The target is a viral A-type inclusion protein from Leeuwenhoekiella, possibly a single domain of it, and the binder is a nanobody, numbered sequentially along its chain. All structures are predictions, and every outcome is computed from them rather than measured.

Target: MNIFNKCLVVFACITLSASMSSCDANAALRDQYNTLFTEVIAIHDEIMPEMGKLTELQEQLQAQDSMTPAQQEILDKLKETDRSMMSWMHDFTDTYVKDRTPVAKMTAAELKENIEGLETELDEVKELRDFTNESIALAQKNLN

Starting nanobody: EVQLVESGGGLVQAGGSLRLSCVASGIDISDHVMAWYRQPPGNERDWVATIFGIFKAYADSVKGRFTVSRDNAKNTLYLQMNSLEPEDTATYYCWDQNNDIWGQGTLVTVSS

The nanobody lies across a helical surface and an adjoining loop. In CDR2, Phe52 rests on target Phe37, Thr38 and Ile41, Ile54 on Asp45, Thr50 on Val97, and Phe55 among Ile41, His44, Met89, Phe92 and Val97. CDR1's Val33 touches target Phe37, while framework Trp47 covers target Thr93, Val97 and Lys98. In CDR3, Trp95 and Asp100 meet target Pro102, and Asp100 forms a salt bridge with target Lys105. This design is the first incumbent, the running best on which each mutant is built.

## Mutant 1

Swapping Phe52 to Ile and Ile54 to Ser lowers predicted affinity. Ile52 keeps target Phe37 and Ile41 but loses Thr38, and binder Trp47 leaves target Val97. Ser54 replaces packing against target Asp45 with hydrogen bonds, which apparently do not compensate.

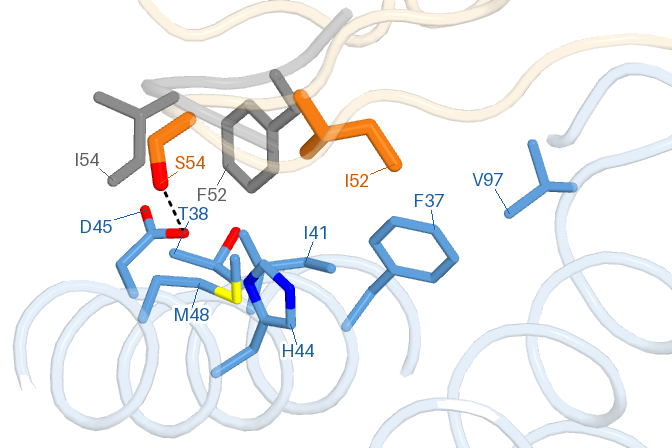
Phe52 to Ile and Ile54 to Ser near target Phe37, Ile41 and Asp45, with old side chains gray, new ones orange and target residues blue. The close-ups each come from a single predicted structure, whose polar contacts are dashed; only those that persist from model to model count as bonds in the text.

## Mutant 2

With Phe52 to Tyr and Ala57 to Leu, the mutant ranks far worse. No reliable binding pose emerges. Both swaps add bulk, and Ala57 already grazes target Thr93 and Val97, so crowding is plausible, though either swap could be responsible.

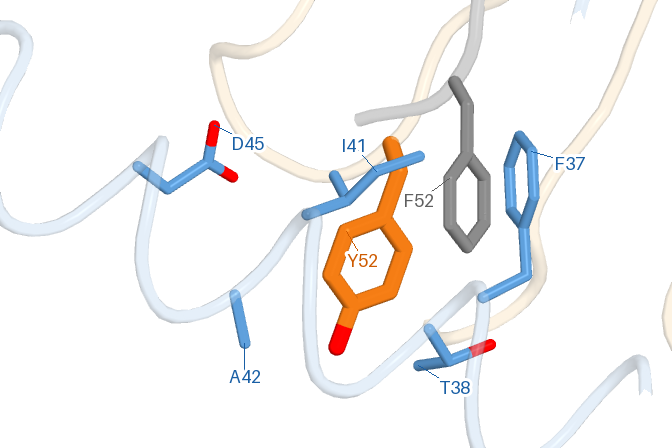
Phe52 to Tyr beside target Phe37, Thr38 and Ile41.

## Mutant 3

Ile54 to Leu is computed to be favorable. Leu54 still leans on target Asp45 and adds a backbone hydrogen bond to it, while binder Ala57 settles against target Thr93. Moving the side-chain branch away from the backbone may let the loop sit better. Leu54 joins the incumbent.

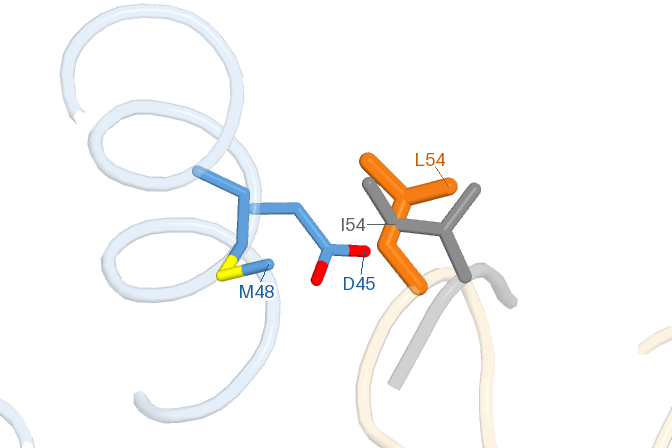
Ile54 to Leu beside target Asp45 and Met48.

## Mutant 4

The predicted effect of Phe55 to Met with Asp100 to Gly is negative. Met55 keeps target Ile41, His44 and Met89 but misses Phe92 and Val97, and Gly100 gives up the salt bridge to target Lys105. The pose shifts, bringing binder Tyr37 to the target loop and pulling Trp47 and Ala57 off target Thr93.

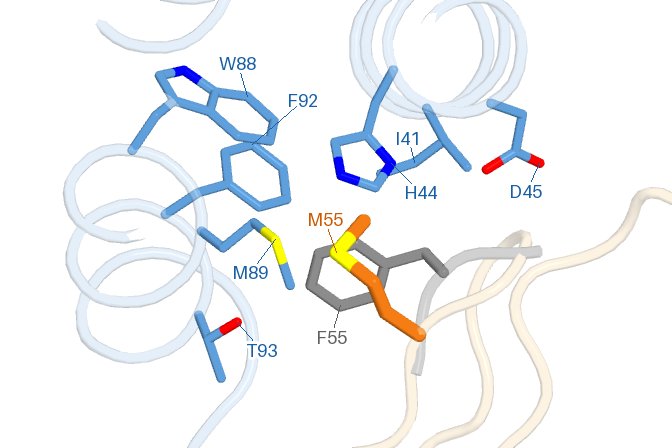
Phe55 to Met among target Ile41, His44, Met89 and Phe92.

## Mutant 5

Phe52 to Asn with Lys56 to Val leaves predicted affinity about level. Asn52 retains only target Ile41, and position 56 merely brushes target Met89 either way. The ring at 52 may contribute less than its contacts suggest. The incumbent stays.

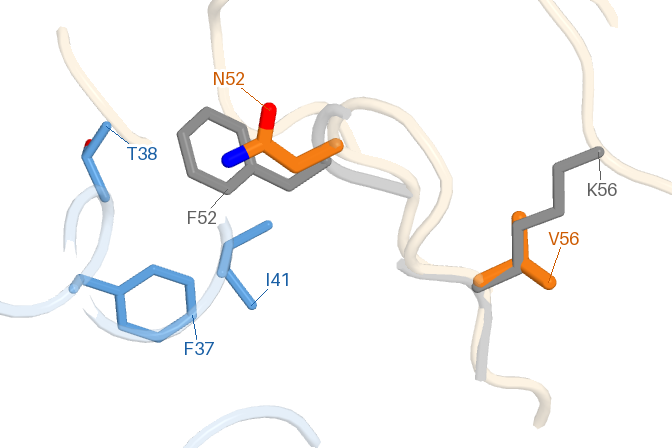
Phe52 to Asn and Lys56 to Val, with target Phe37, Thr38 and Ile41.

## Mutant 6

Ala57 to Leu with Asp100 to Ser is computed to be strongly unfavorable. The complex cannot be placed with confidence, as with the earlier Leu57 mutant. Leucine may not fit against target Thr93, but serine also removes the charge that paired with target Lys105.

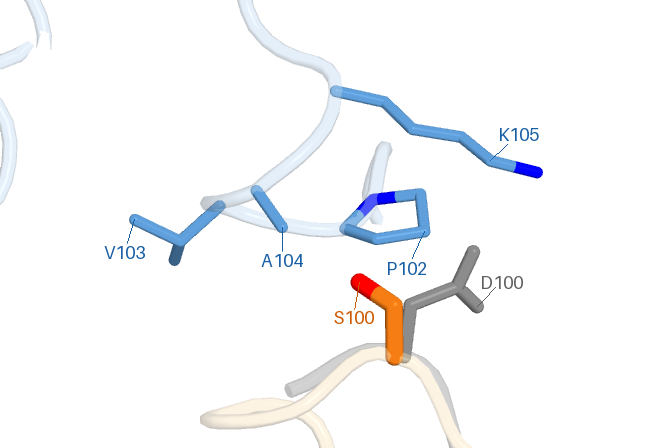
Asp100 to Ser, overlaid on the earlier design's pose, near target Pro102 and Lys105.

## Mutant 7

Predicted affinity is much lower for Leu54 to Ala with Asp100 to Asn. Again there is no dependable pose. Alanine offers target Asp45 little surface, and asparagine lacks the charge for target Lys105. Their shares cannot be separated.

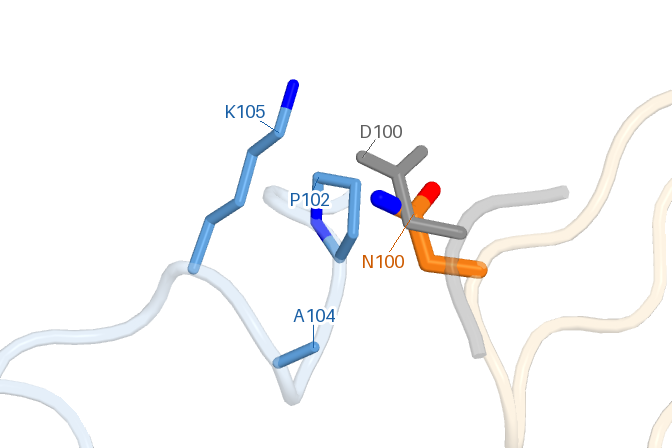
Asp100 to Asn near target Pro102, Ala104 and Lys105.

## Mutant 8

Asp28 to Leu with Asn98 to Gln ranks better. Position 28 has no stable target contact before or after, whereas the longer Gln98 rests on target Asn34, which Asn98 only skimmed. Binder Trp47 gains packing and a backbone hydrogen bond with target Asp99, and Leu54 reaches target Met48, although Phe52 leaves target Phe37. Neither swap is tested alone, and both carry forward.

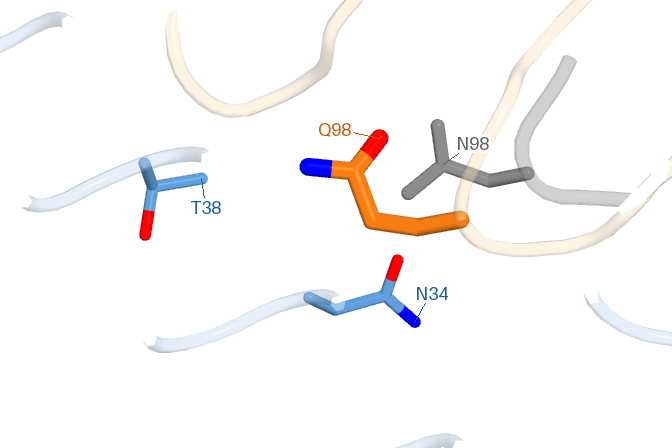
Asn98 to Gln beside target Asn34 and Thr38.

## Mutant 9

Phe55 to Thr with Ala57 to Pro has a large negative predicted effect. Thr55 hydrogen-bonds to target His44 and touches Met89, but abandons Ile41, Phe92 and Val97. Pro57 keeps target Thr93. Binder Phe52 picks up target Phe92 and Val97, while Trp47 loses Val97 and Asp99. An underfilled hydrophobic patch is a likely cost, though proline may also strain CDR2.

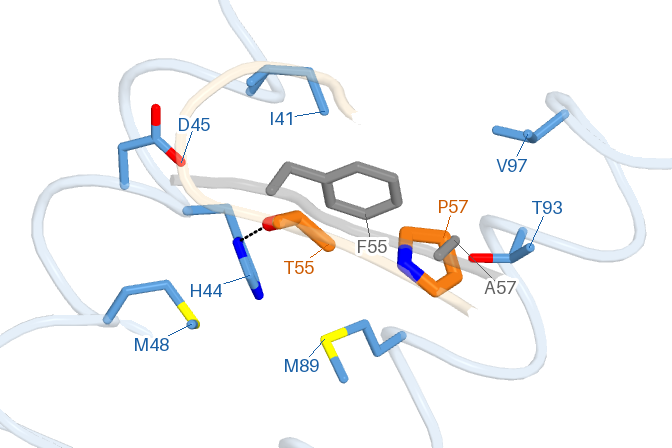
Phe55 to Thr and Ala57 to Pro near target His44, Met89 and Thr93.

## Mutant 10

His32 to Tyr gives higher predicted affinity. Neither side chain holds a lasting target contact. Elsewhere, binder Phe52 regains target Phe37 and Leu54 loses target Met48. These contacts do not explain the gain, which may be indirect. Tyr32 enters the incumbent.

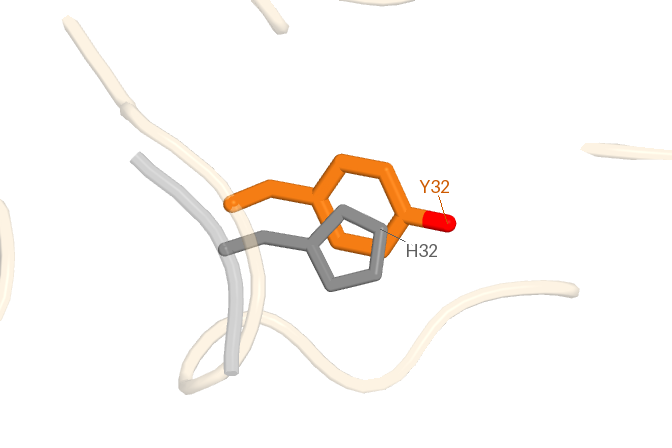
His32 to Tyr, with no target residue near enough to draw.

## Mutant 11

Leu54 to Asp ranks worse. The packing and backbone hydrogen bond with target Asp45 persist, but two negative charges now sit close together. Their repulsion probably outweighs the new backbone hydrogen bonds from binder Gln97 and Gln98 to target Val103 and Ala104.

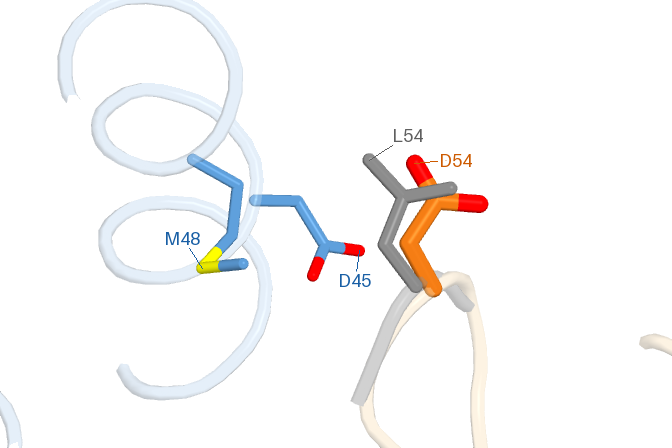
Leu54 to Asp beside target Asp45 and Met48.

## Mutant 12

For Phe52 to Asn with Asp100 to Asn, predicted affinity is far lower. Asn52 again holds only target Ile41. Asn100 touches target Pro102 and Ala104 but forms no salt bridge with Lys105. Since Asn52 was tolerated in mutant 5, the missing charge is the likelier cause, although the backgrounds differ.

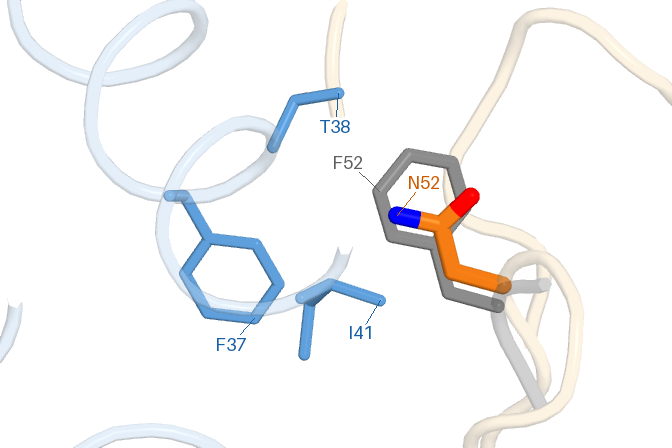
Phe52 to Asn beside target Phe37, Thr38 and Ile41.

## Mutant 13

Thr50 to Arg is computed to be highly unfavorable. Threonine sat against target Val97, and with arginine no trustworthy pose is found. A long, charged side chain probably fits poorly against this nonpolar residue.

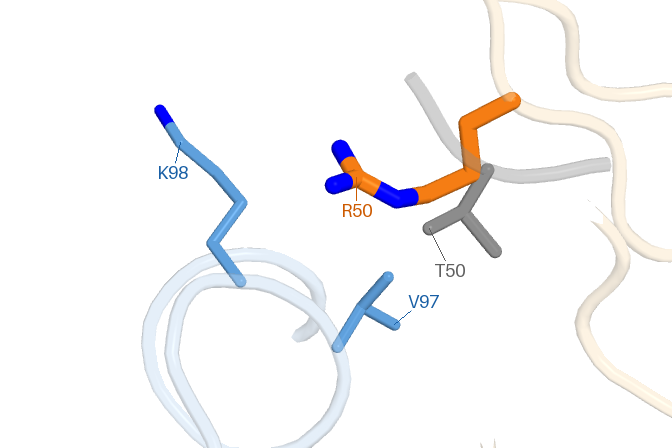
Thr50 to Arg near target Val97 and Lys98.

## Mutant 14

The predicted effect of Phe52 to Gln with Trp95 to Asp is roughly neutral. Gln52 keeps only target Ile41, and Asp95 loses tryptophan's contact with target Pro102. CDR3 may compensate: binder Gln97 makes a backbone hydrogen bond with target Val103, and Gln98 touches that valine and hydrogen-bonds to target Asn34. Neither swap is kept.

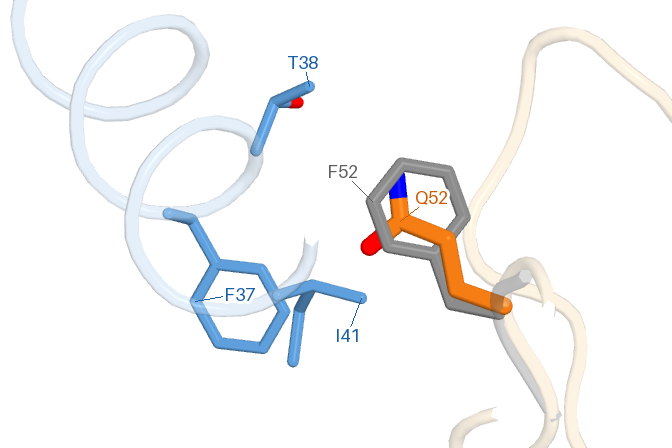
Phe52 to Gln beside target Phe37, Thr38 and Ile41.

## Mutant 15

Thr50 to Ile ranks much worse. Ile50 still meets target Val97, but binder Phe55 loses target Met89, a modest change for so large a drop. Taken with the arginine result, this suggests that position 50 has little spare room or needs threonine's hydroxyl.

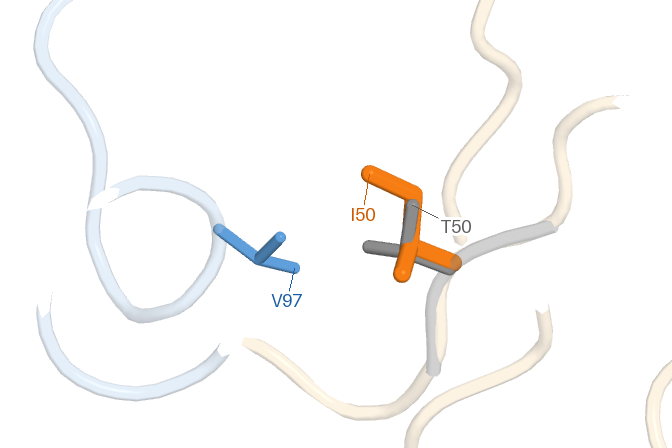
Thr50 to Ile against target Val97.

## Mutant 16

Gln98 to Asp ranks about level with the incumbent. Light contacts with target Asn34, Val103 and Ala104 give way to a salt bridge with target Arg100, and binder Tyr37 and Gln97 add hydrogen bonds to the target. Meanwhile binder Trp47 loses target Val97 and Phe52 loses target Thr38, so gains and losses may cancel. Gln98 remains.

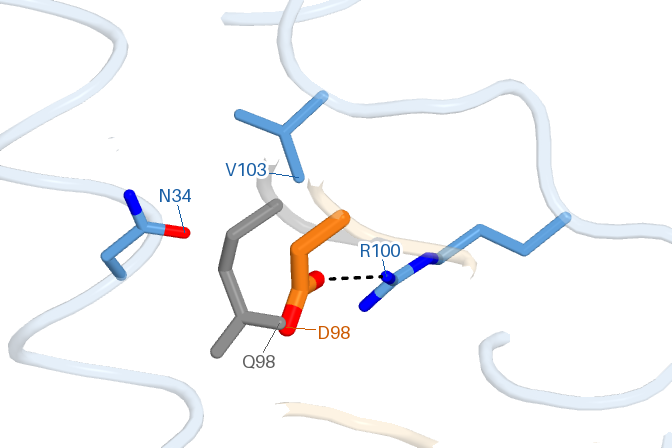
Gln98 to Asp near target Asn34, Arg100 and Val103.

## Mutant 17

Phe52 to Ala makes little difference to predicted affinity. Ala52 touches target Ile41 but not Phe37 or Thr38. Binder Gln98 gains target Asn34, and Trp47 loses target Thr93. This single swap is the clearest sign that the ring at 52 is dispensable, though the incumbent retains it.

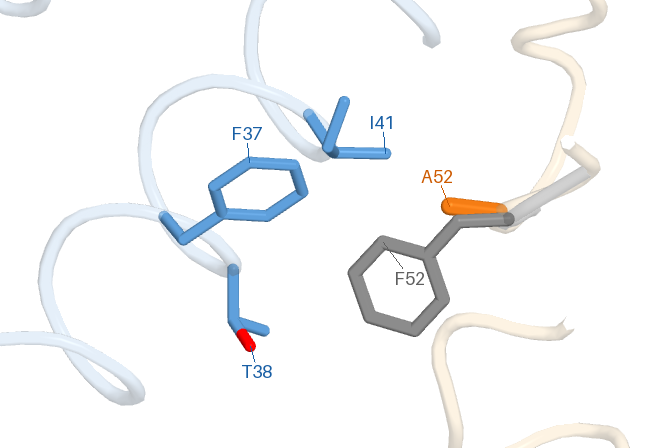
Phe52 to Ala beside target Phe37, Thr38 and Ile41.

## The final design

The best design is mutant 10, which carries Asp28 to Leu, His32 to Tyr, Ile54 to Leu and Asn98 to Gln. It ranks far better than the start, and its interface is predicted with confidence.

Final nanobody: EVQLVESGGGLVQAGGSLRLSCVASGILISDYVMAWYRQPPGNERDWVATIFGLFKAYADSVKGRFTVSRDNAKNTLYLQMNSLEPEDTATYYCWDQQNDIWGQGTLVTVSS

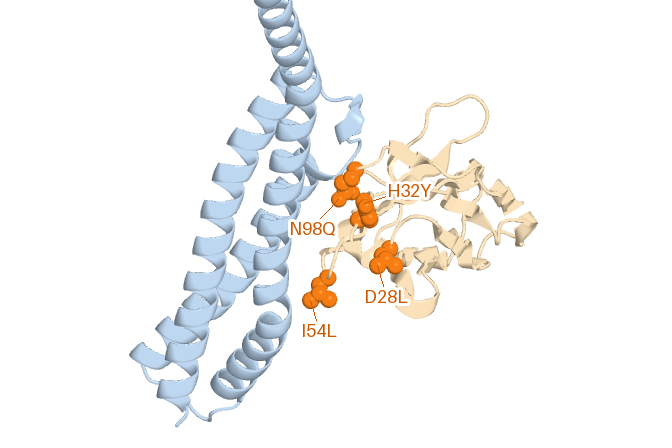
The final complex, with the target pale blue, the binder pale orange and side chains that differ from the start as orange spheres.

The predictions favor a CDR2 with threonine at 50 against target Val97, leucine at 54 against target Asp45, and phenylalanine at 55 filling the patch of target Ile41, His44, Met89, Phe92 and Val97. They also favor a small alanine at 57 by target Thr93 and a negative charge at 100 facing target Lys105. The evidence for binder positions 55, 57 and 100 comes only from paired swaps. Binder Trp47 spans target Thr93, Val97, Lys98 and Asp99 but is never varied.

Binder Tyr32 is favored without any steady target contact, as is the pairing of Leu28 with Gln98. Position 52 accepts smaller side chains, 98 accepts aspartate, and Trp95 may be replaceable. The predictions argue against larger residues at 50 or 57, an acid at 54, a smaller side chain at 55, and losing the charge at 100.